# Side-chain swaps in a minibinder for an Mrr domain protein

The target is a restriction endonuclease type IV Mrr domain-containing protein from Planctomycetaceae.

Target sequence: MKEEPTQKHDSDSSEQRAAESEILAALEQKWGVQFGEDGPDIDQHVRLDGFADGETPTCVEIWAHQGRAKGGQIGKVMKDLCKLLLVEKLLGKACRKVFAVCDEAAIAFLQNSWQGRFAEEYGIELLVAEISDDARQRVCSAQQRQFR

Starting binder sequence: GFFKSIKSFFDDDDDDDGDDLYDRLFNAVLKIFKREFKEETGDDDPDFDDFDFDKFDDDIVIKMFAKMYDYLAEILRRRR

Co-folded model of the target and the binder:
């Protein structure tokens, strides 16, 4: 890890956005879809991390968290799961709904939780997305610097 | 006022980045549903903002969130 005075301390949102972009690019390649700049045509205040329109739109929310979920993070998970359902409901047609995490421990926790059961009951795919080691280290470092 | 209070939330344009107004709406609606959930279950939690969903029956919590996204959809449809 290179040591630089302050530029390694980019904000958590900056590191998370970079990781999200990397994940989206990987999913585009894997699925052969294109996530557009415009979100679903429902409300300017309801945006997805990834939206690929089509006969069956693909809707993606990304949780670029590293490590086990904590209290505030669990509430964020339900926000994202509900957003996926909301978009599908407002579009009025079936969508592929994906909640992408980038950590095996996080997905194992979700799969054994009521949040994972909610996702399963409502047709939300939980998957582990590939992220580069460099992006993973930057997200992990930013998380360790967070106040709590 | 539920709808009025939530609707004025969308008129707020001073936002830090304009990002995740959905997150703020979700939290406002969640606060309403936590109050209703407390009344239904008789839970007397002194710190309601730290509501621990893990201490409740999974079926009840899942139904609550199902009602929440229906309610959010209704709010957003009425704005169109």
């Amino acid at each position: 890890m290179k040591e630089e005075p302050t530029q390694k301390h980019d904000s958590d949102s900056s590191e998370q956005r970079a990781a999200e972009s990397e994940i989206l690019a990987a999913l585009e390649q894997k699925w052969g879809v294109q996530f557009g700049e415009d979100g679903p045509d429902i409300d300017q205040h309801v945006r997805l991390d990834g939206f690929a329109d089509g006969e069956t739109p693909t809707c993606v929310e990304i949780w670029a968290h590293q490590g086990r979920a904590k209290g505030g993070q669990i509430g964020k998970v339900m926000k994202d799961l509900c957003k996926l359902l909301l978009v599908e409901k407002l579009l009025g047609k079936a969508c592929r709904k994906v909640f992408a995490v980038c950590d095996e421990a996080a997905i194992a926790f979700l799969q054994n939780s009521w949040q994972g059961r909610f996702a399963e009951e409502y047709g939300i795919e939980l998957l582990v997305a590939e992220i580069s080691d460099d992006a993973r280290q930057r997200v992990c470092s930013a998380q360790q610097r967070q106040f709590r | 006022g539920f709808f009025k209070s939530i609707k004025s939330f969308f008129d707020d344009d001073d936002d830090d980045d304009g990002d995740d107004l959905y997150d703020r709406l979700f939290n406002a609606v969640l606060k309403i549903f936590k109050r209703e959930f407390k009344e239904e279950t008789g839970d007397d939690d002194p710190d309601f903002d730290d509501f621990d969903f893990d201490k409740f029956d999974d079926d009840i919590v899942i139904k609550m969130f199902a009602k929440m996204y229906d309610y959010l959809a209704e709010i957003l449809r009425r704005r169109r």

All structures and binding effects described here are computed predictions, not measurements.

1. The first variant is L21Y/I62F/Y69H. In the starting binder, our template, Leu21 in helix 2 touches target His45. In helix 3, Ile62 rests on target Arg117 and Phe118, and Tyr69 on Cys82, Leu85 and Lys89. The variant is predicted to bind much worse and is dropped. Tyr21 keeps His45, His69 adds Leu86, and Phe62 trades Arg117 for Glu121 and Tyr122. A bulky ring at 62 or a polar one against the leucines may be responsible, but the swaps cannot be separated.

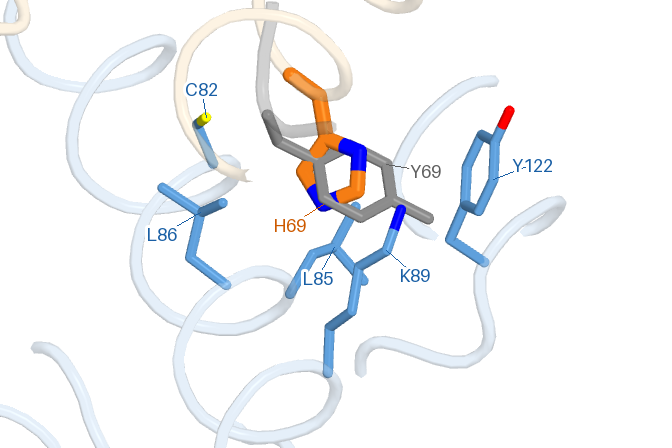
Y69H beside target Cys82, Leu85, Leu86 and Lys89, with the old side chain gray, the new one orange and target residues blue. Only one of the repeated predictions is pictured each time, with dashes for its possible hydrogen bonds; the text follows the consensus of the predictions, so the two can differ.

2. L21F/F26Y changes helix 2, where Leu21 meets target His45 and Phe26 lies against target Met78, Lys79 and Cys82. The pair is predicted to boost binding and becomes the template. Phe21 reaches Val46 as well as His45, while Tyr26 keeps the same partners. The broader hydrophobic face at 21 plausibly helps, though the added hydroxyl at 26 could also contribute.

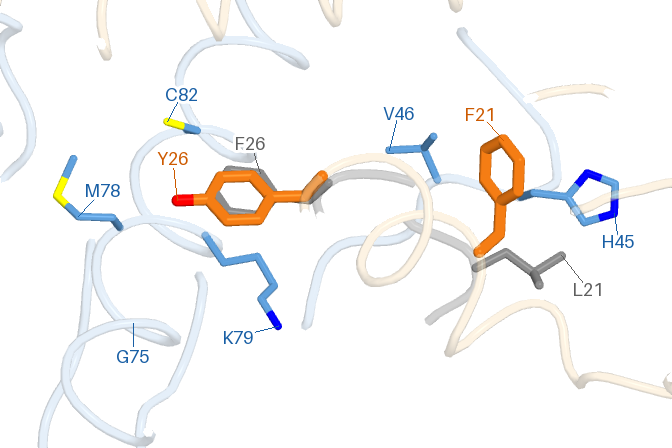
L21F and F26Y with target His45, Val46, Met78, Lys79 and Cys82.

3. D58N/L72F alters helix 3, where Asp58 lies against target Trp114 and Leu72 only grazes target Leu86. This variant underperforms badly in silico, so the template stays. Asn58 keeps Trp114 and Phe72 settles on Leu86, but binder Leu76 loses target Leu90. The rigid ring may disturb nearby packing, or the lost negative charge may matter near target Arg117.

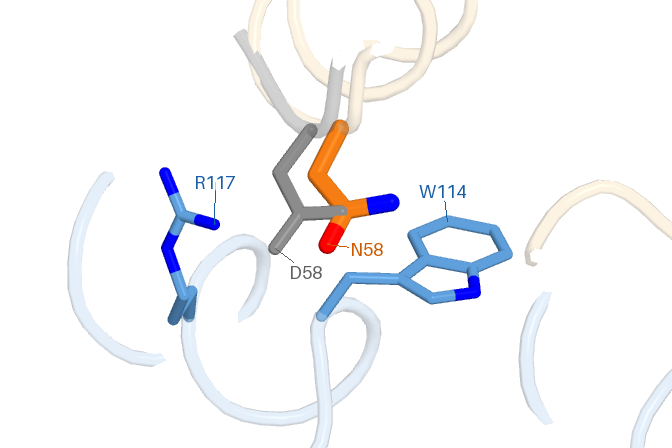
D58N next to target Trp114 and Arg117.

4. In F21M/L76A, the outgoing Phe21 covers target His45 and Val46, and Leu76, late in helix 3, touches target Leu86 and Leu90. The swaps are predicted to diminish binding sharply and are discarded. Met21 loses Val46, Ala76 loses Leu86, and binder Tyr69 leaves target Lys89. Both replacements probably cover too little hydrophobic surface.

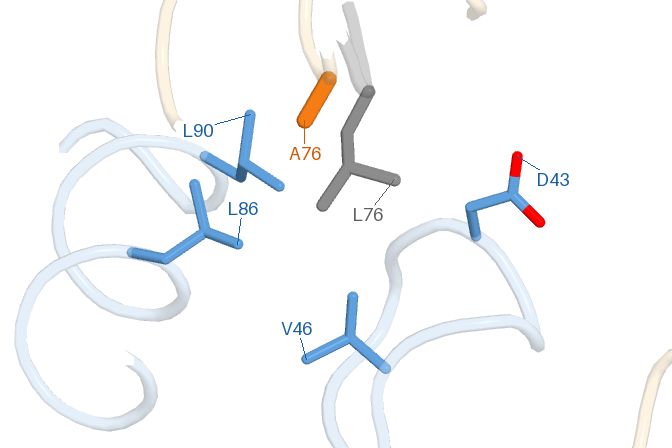
L76A with target Val46, Leu86 and Leu90.

5. Y26W/I62Y/A66M enlarges three side chains. Tyr26 sits on target Met78, Lys79 and Cys82, Ile62 sits on Arg117 and Phe118, and Ala66 in helix 3 brushes Phe118 and Tyr122. The combination is predicted to be strongly deleterious and is not kept. Trp26 finds no new partner, Tyr62 exchanges Arg117 for Trp114, and Met66 presses on Phe118 and Tyr122. Binder Asp54 also loses its hydrogen bond to target Trp114, suggesting that the extra bulk unsettles this aromatic patch.

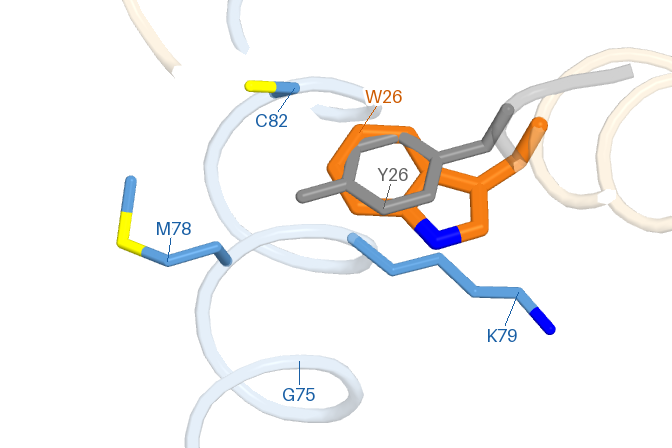
Y26W against target Met78, Lys79 and Cys82.

6. G1S/D12E/Y69V changes Gly1 at the N-terminus and Asp12 in helix 1, neither in steady contact, along with Tyr69 on target Cys82, Leu85 and Lys89. It is predicted to bind worse, and the template holds. Val69 keeps those partners and adds Leu86, but binder Tyr22 loses its hydrogen bonds to the backbone of target Lys79 and Lys83. That loss may explain the result, though which swap causes it is unclear.

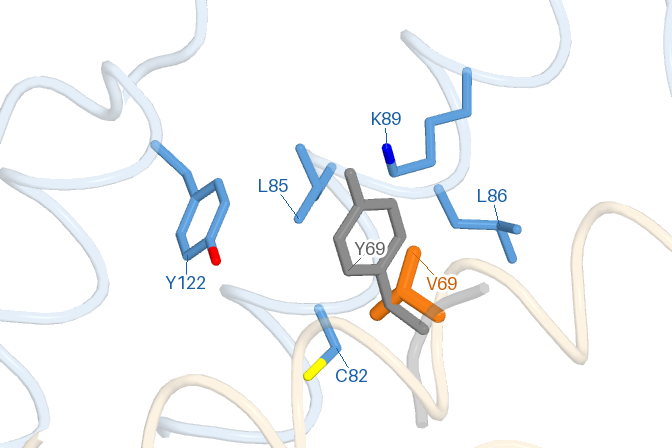
Y69V among target Cys82, Leu85, Leu86 and Lys89.

7. D70T/L72M/R79L reworks the latter part of helix 3. Asp70 and Arg79 form salt bridges with target Lys89 and Asp43, respectively, while Leu72 skims Leu86. The variant outperforms the template in silico and replaces it. Thr70 packs against Lys89, Met72 engages Leu86, Leu79 has no steady partner, and binder Phe65 picks up target Cys82. Flexible methionine may fit the surface well, and the salt bridges may be worth little, as is common where water competes for the charges.

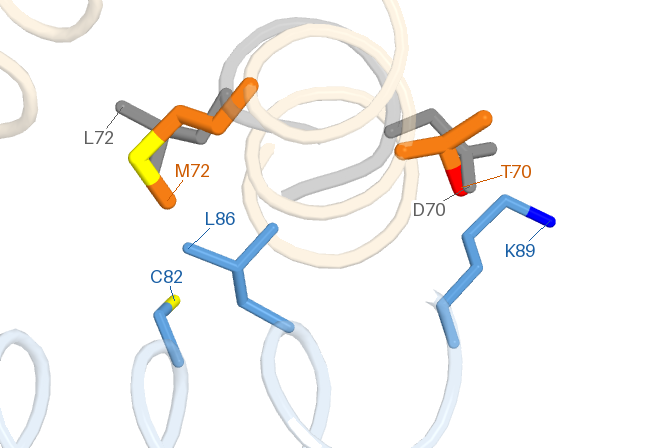
D70T and L72M with target Cys82, Leu86 and Lys89.

8. Next comes F48M/F65L/A73R. Loop residue Phe48 has no steady contact. In helix 3, Phe65 spans target Met78, Cys82, Trp114 and Phe118, and Ala73 touches Lys89. These swaps are predicted to diminish binding greatly and are set aside. Met48 stays off the target and Leu65 keeps the same neighbors, but Arg73 brings positive charge close to Lys89. The binder's Asp54 loses its hydrogen bond to target Trp114, and its Tyr69 leaves Lys89. Repulsion and a less well filled pocket at 65 are both plausible causes.

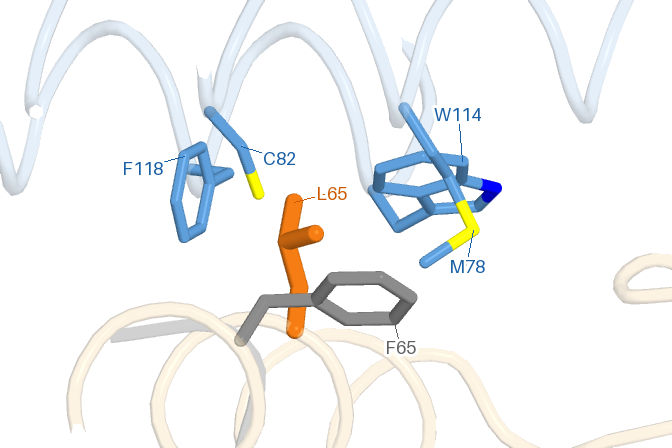
F65L amid target Met78, Cys82, Trp114 and Phe118.

9. D19N/Y69I replaces Asp19, a loop residue with no steady partner, and Tyr69, which lies on target Cys82, Leu85 and Lys89. The pair is predicted to be neutral, leaving the template in place. Asn19 stays free, and Ile69 trades Lys89 for Leu86. A branched hydrocarbon apparently serves about as well as the ring here.

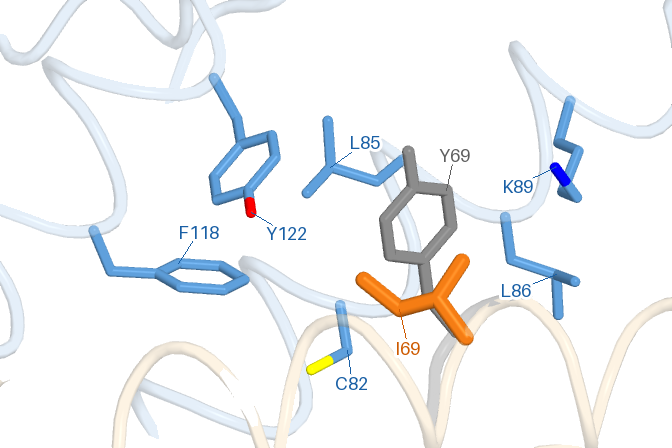
Y69I beside target Cys82, Leu85, Leu86 and Lys89.

10. With A66M/L76H, the residues replaced are Ala66, on target Tyr122, and Leu76, here on target Gln44 and Leu86. The variant underperforms in silico and is dropped. Met66 gains no partner, His76 exchanges Leu86 for Leu90, and binder Thr70 and Ala73 both lose target Lys89. Methionine may nudge the helix, or polar histidine may suit the leucine surface poorly.

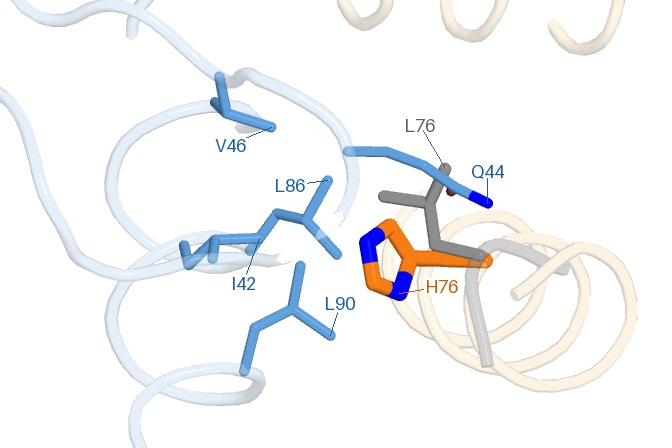
L76H near target Gln44, Leu86 and Leu90.

11. D17F/Y69I swaps Asp17, in a loop without steady contact, and again Tyr69 on target Cys82, Leu85 and Lys89. Predicted binding is essentially unchanged, and neither swap is kept. Phe17 only brushes target His45, while Ile69 again trades Lys89 for Leu86. A glancing ring probably buries too little surface to help.

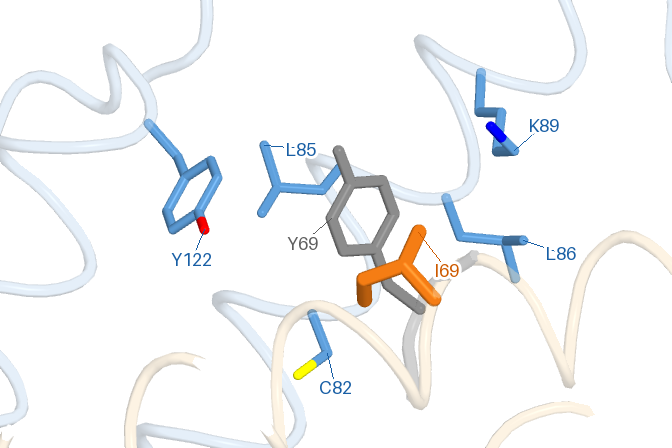
Y69I with target Cys82, Leu85, Leu86 and Lys89.

12. D47S/F51V changes Asp47 and Phe51, in the loop between helices 2 and 3, where neither touches the target steadily. The pair is predicted to be beneficial and becomes the template. Ser47 and Val51 make no steady contact either, so the contacts do not explain the gain. An effect on the loop's shape or charge is possible.

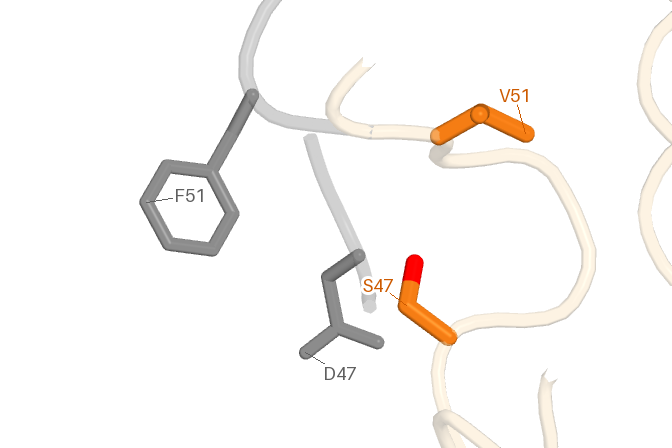
D47S and F51V, with the old binder laid onto the new pose and no target residue close enough to draw.

13. In Y22F/F65A, the original Tyr22 hydrogen-bonds to the backbone of target Lys79 and Lys83 and packs against both and Leu86. Phe65 bridges target Met78, Cys82, Trp114 and Phe118. The variant is predicted to bind far worse and is discarded. Phe22 preserves the packing but, lacking a hydroxyl, loses the hydrogen bonds. Ala65 no longer reaches Met78 or Cys82, and binder Asp54 releases target Trp114. Any of these losses could be costly.

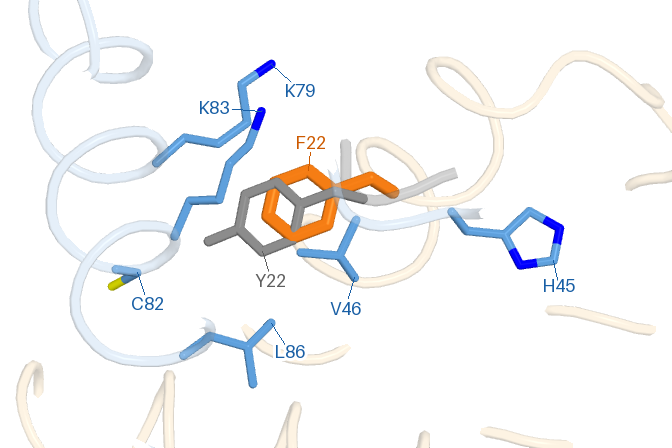
Y22F against target Lys79, Lys83 and Leu86.

14. Y69V/L76V shortens Tyr69, on target Cys82, Leu85 and Lys89, and Leu76, on target Leu86. It performs about the same in silico, so the template remains. Val69 adds Leu86 to the old partners, while Val76 leaves it for Gln44 and Leu90. Coverage seems to be redistributed, with Leu86 still in contact.

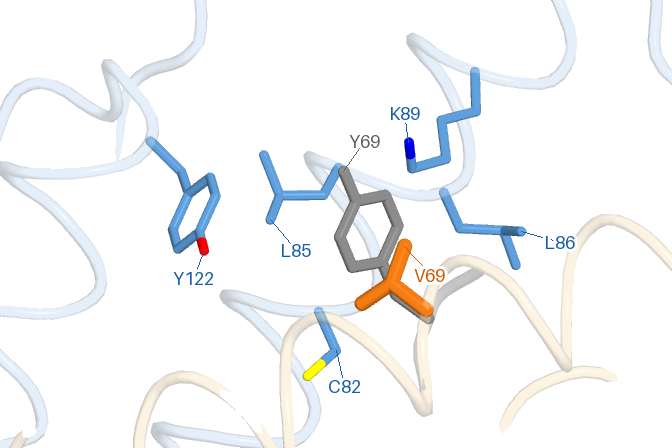
Y69V next to target Cys82, Leu85, Leu86 and Lys89.

15. D16R/D19L/Y69V replaces two loop aspartates that lack steady partners, together with Tyr69 on target Cys82, Leu85 and Lys89. The set is predicted to be neutral and is not adopted. Arg16 and Leu19 stay off the target, and Val69 again adds Leu86. Valine thus looks tolerable at 69, so the decline in variant 6 may reflect its accompanying swaps or the earlier template.

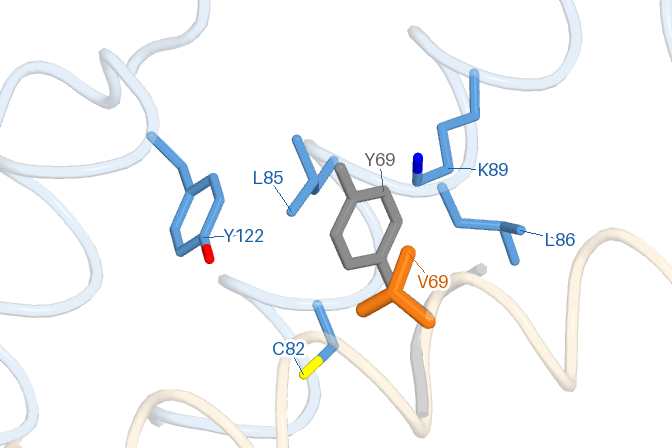
Y69V alongside target Cys82, Leu85, Leu86 and Lys89.

16. F21L/I62L/F65L puts leucine in place of Phe21 (on target His45 and Val46), Ile62 (on Arg117 and Phe118) and Phe65 (on Met78, Cys82, Trp114 and Phe118). The change is predicted to be severely deleterious, and the template stays. The model cannot place this binder reliably, so no new contacts can be read. All three sites remain hydrophobic, which suggests that size and shape matter at one or more of them.

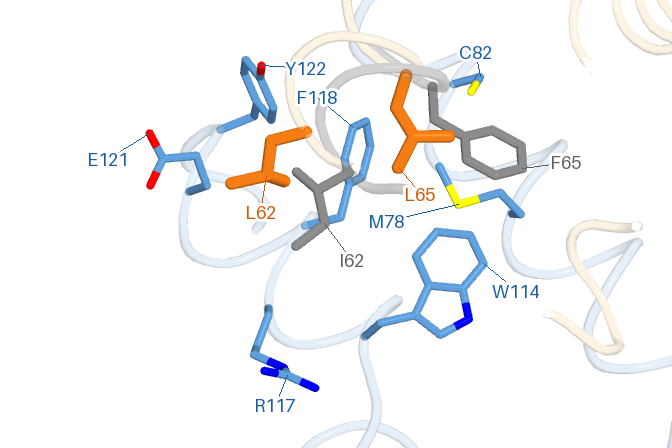
I62L and F65L with target Met78, Cys82, Trp114, Arg117 and Phe118.

17. M72L/L76Y changes Met72 and Leu76, which both lean on target Leu86. The pair is predicted to diminish binding and is dropped. Leu72 only grazes Cys82 and Leu86, while Tyr76 leaves Leu86 to touch Val46 and Leu90 and hydrogen-bond to target Asp43. Binder Phe65 and Tyr69 both lose target Cys82. The new hydrogen bond apparently cannot offset looser packing along helix 3.

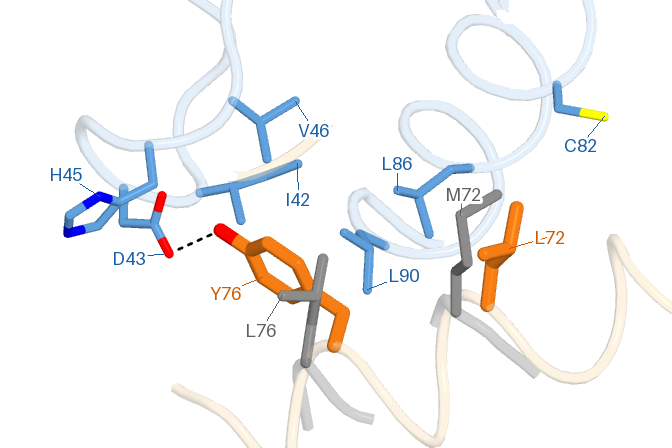
M72L and L76Y near target Asp43, Val46, Cys82, Leu86 and Leu90.

The best design overall is variant 12, carrying L21F/F26Y/D47S/F51V/D70T/L72M/R79L. It is predicted to bind much better than the start, and its interface is modelled with confidence.

Final binder sequence: GFFKSIKSFFDDDDDDDGDDFYDRLYNAVLKIFKREFKEETGDDDPSFDDVDFDKFDDDIVIKMFAKMYTYMAEILRRLR

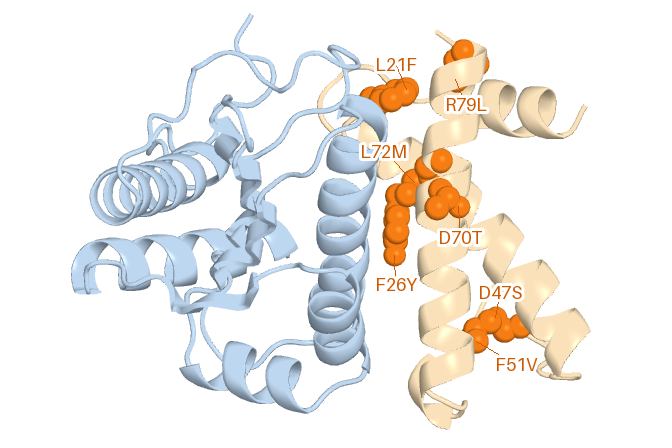
The final complex, with the target pale blue, the binder pale orange and side chains that differ from the start as orange spheres.

The predictions favor close hydrophobic packing on the target helix running from Met78 to Leu90 and on the aromatic patch of Trp114, Phe118 and Tyr122. Because swaps came in groups, each positional preference is an inference. In binder helix 2, the favored residues are Phe21 on target His45 and Val46, Tyr22 with its hydrogen bonds to the target backbone, and Tyr26 over Met78, Lys79 and Cys82.

In helix 3, they are Ile62 on target Arg117 and Phe118, a full ring at Phe65, a small Ala66 and a flexible Met72 on Leu86. Position 69 appears to accept tyrosine, isoleucine or valine, and 76 leucine or valine. Around this core, binder Asp23 and Asp59 pair with target Lys79 and Arg117, and Asp54 hydrogen-bonds to Trp114, though none of them was varied. The starting salt bridges at 70 and 79 appear dispensable.

The predictions disfavor variants that shrink Phe65, remove the Tyr22 hydroxyl, put rings at 62 or 72, enlarge Ala66, or place alanine or a polar ring at 76. They also argue against arginine at 73, close to the positive charge of target Lys89.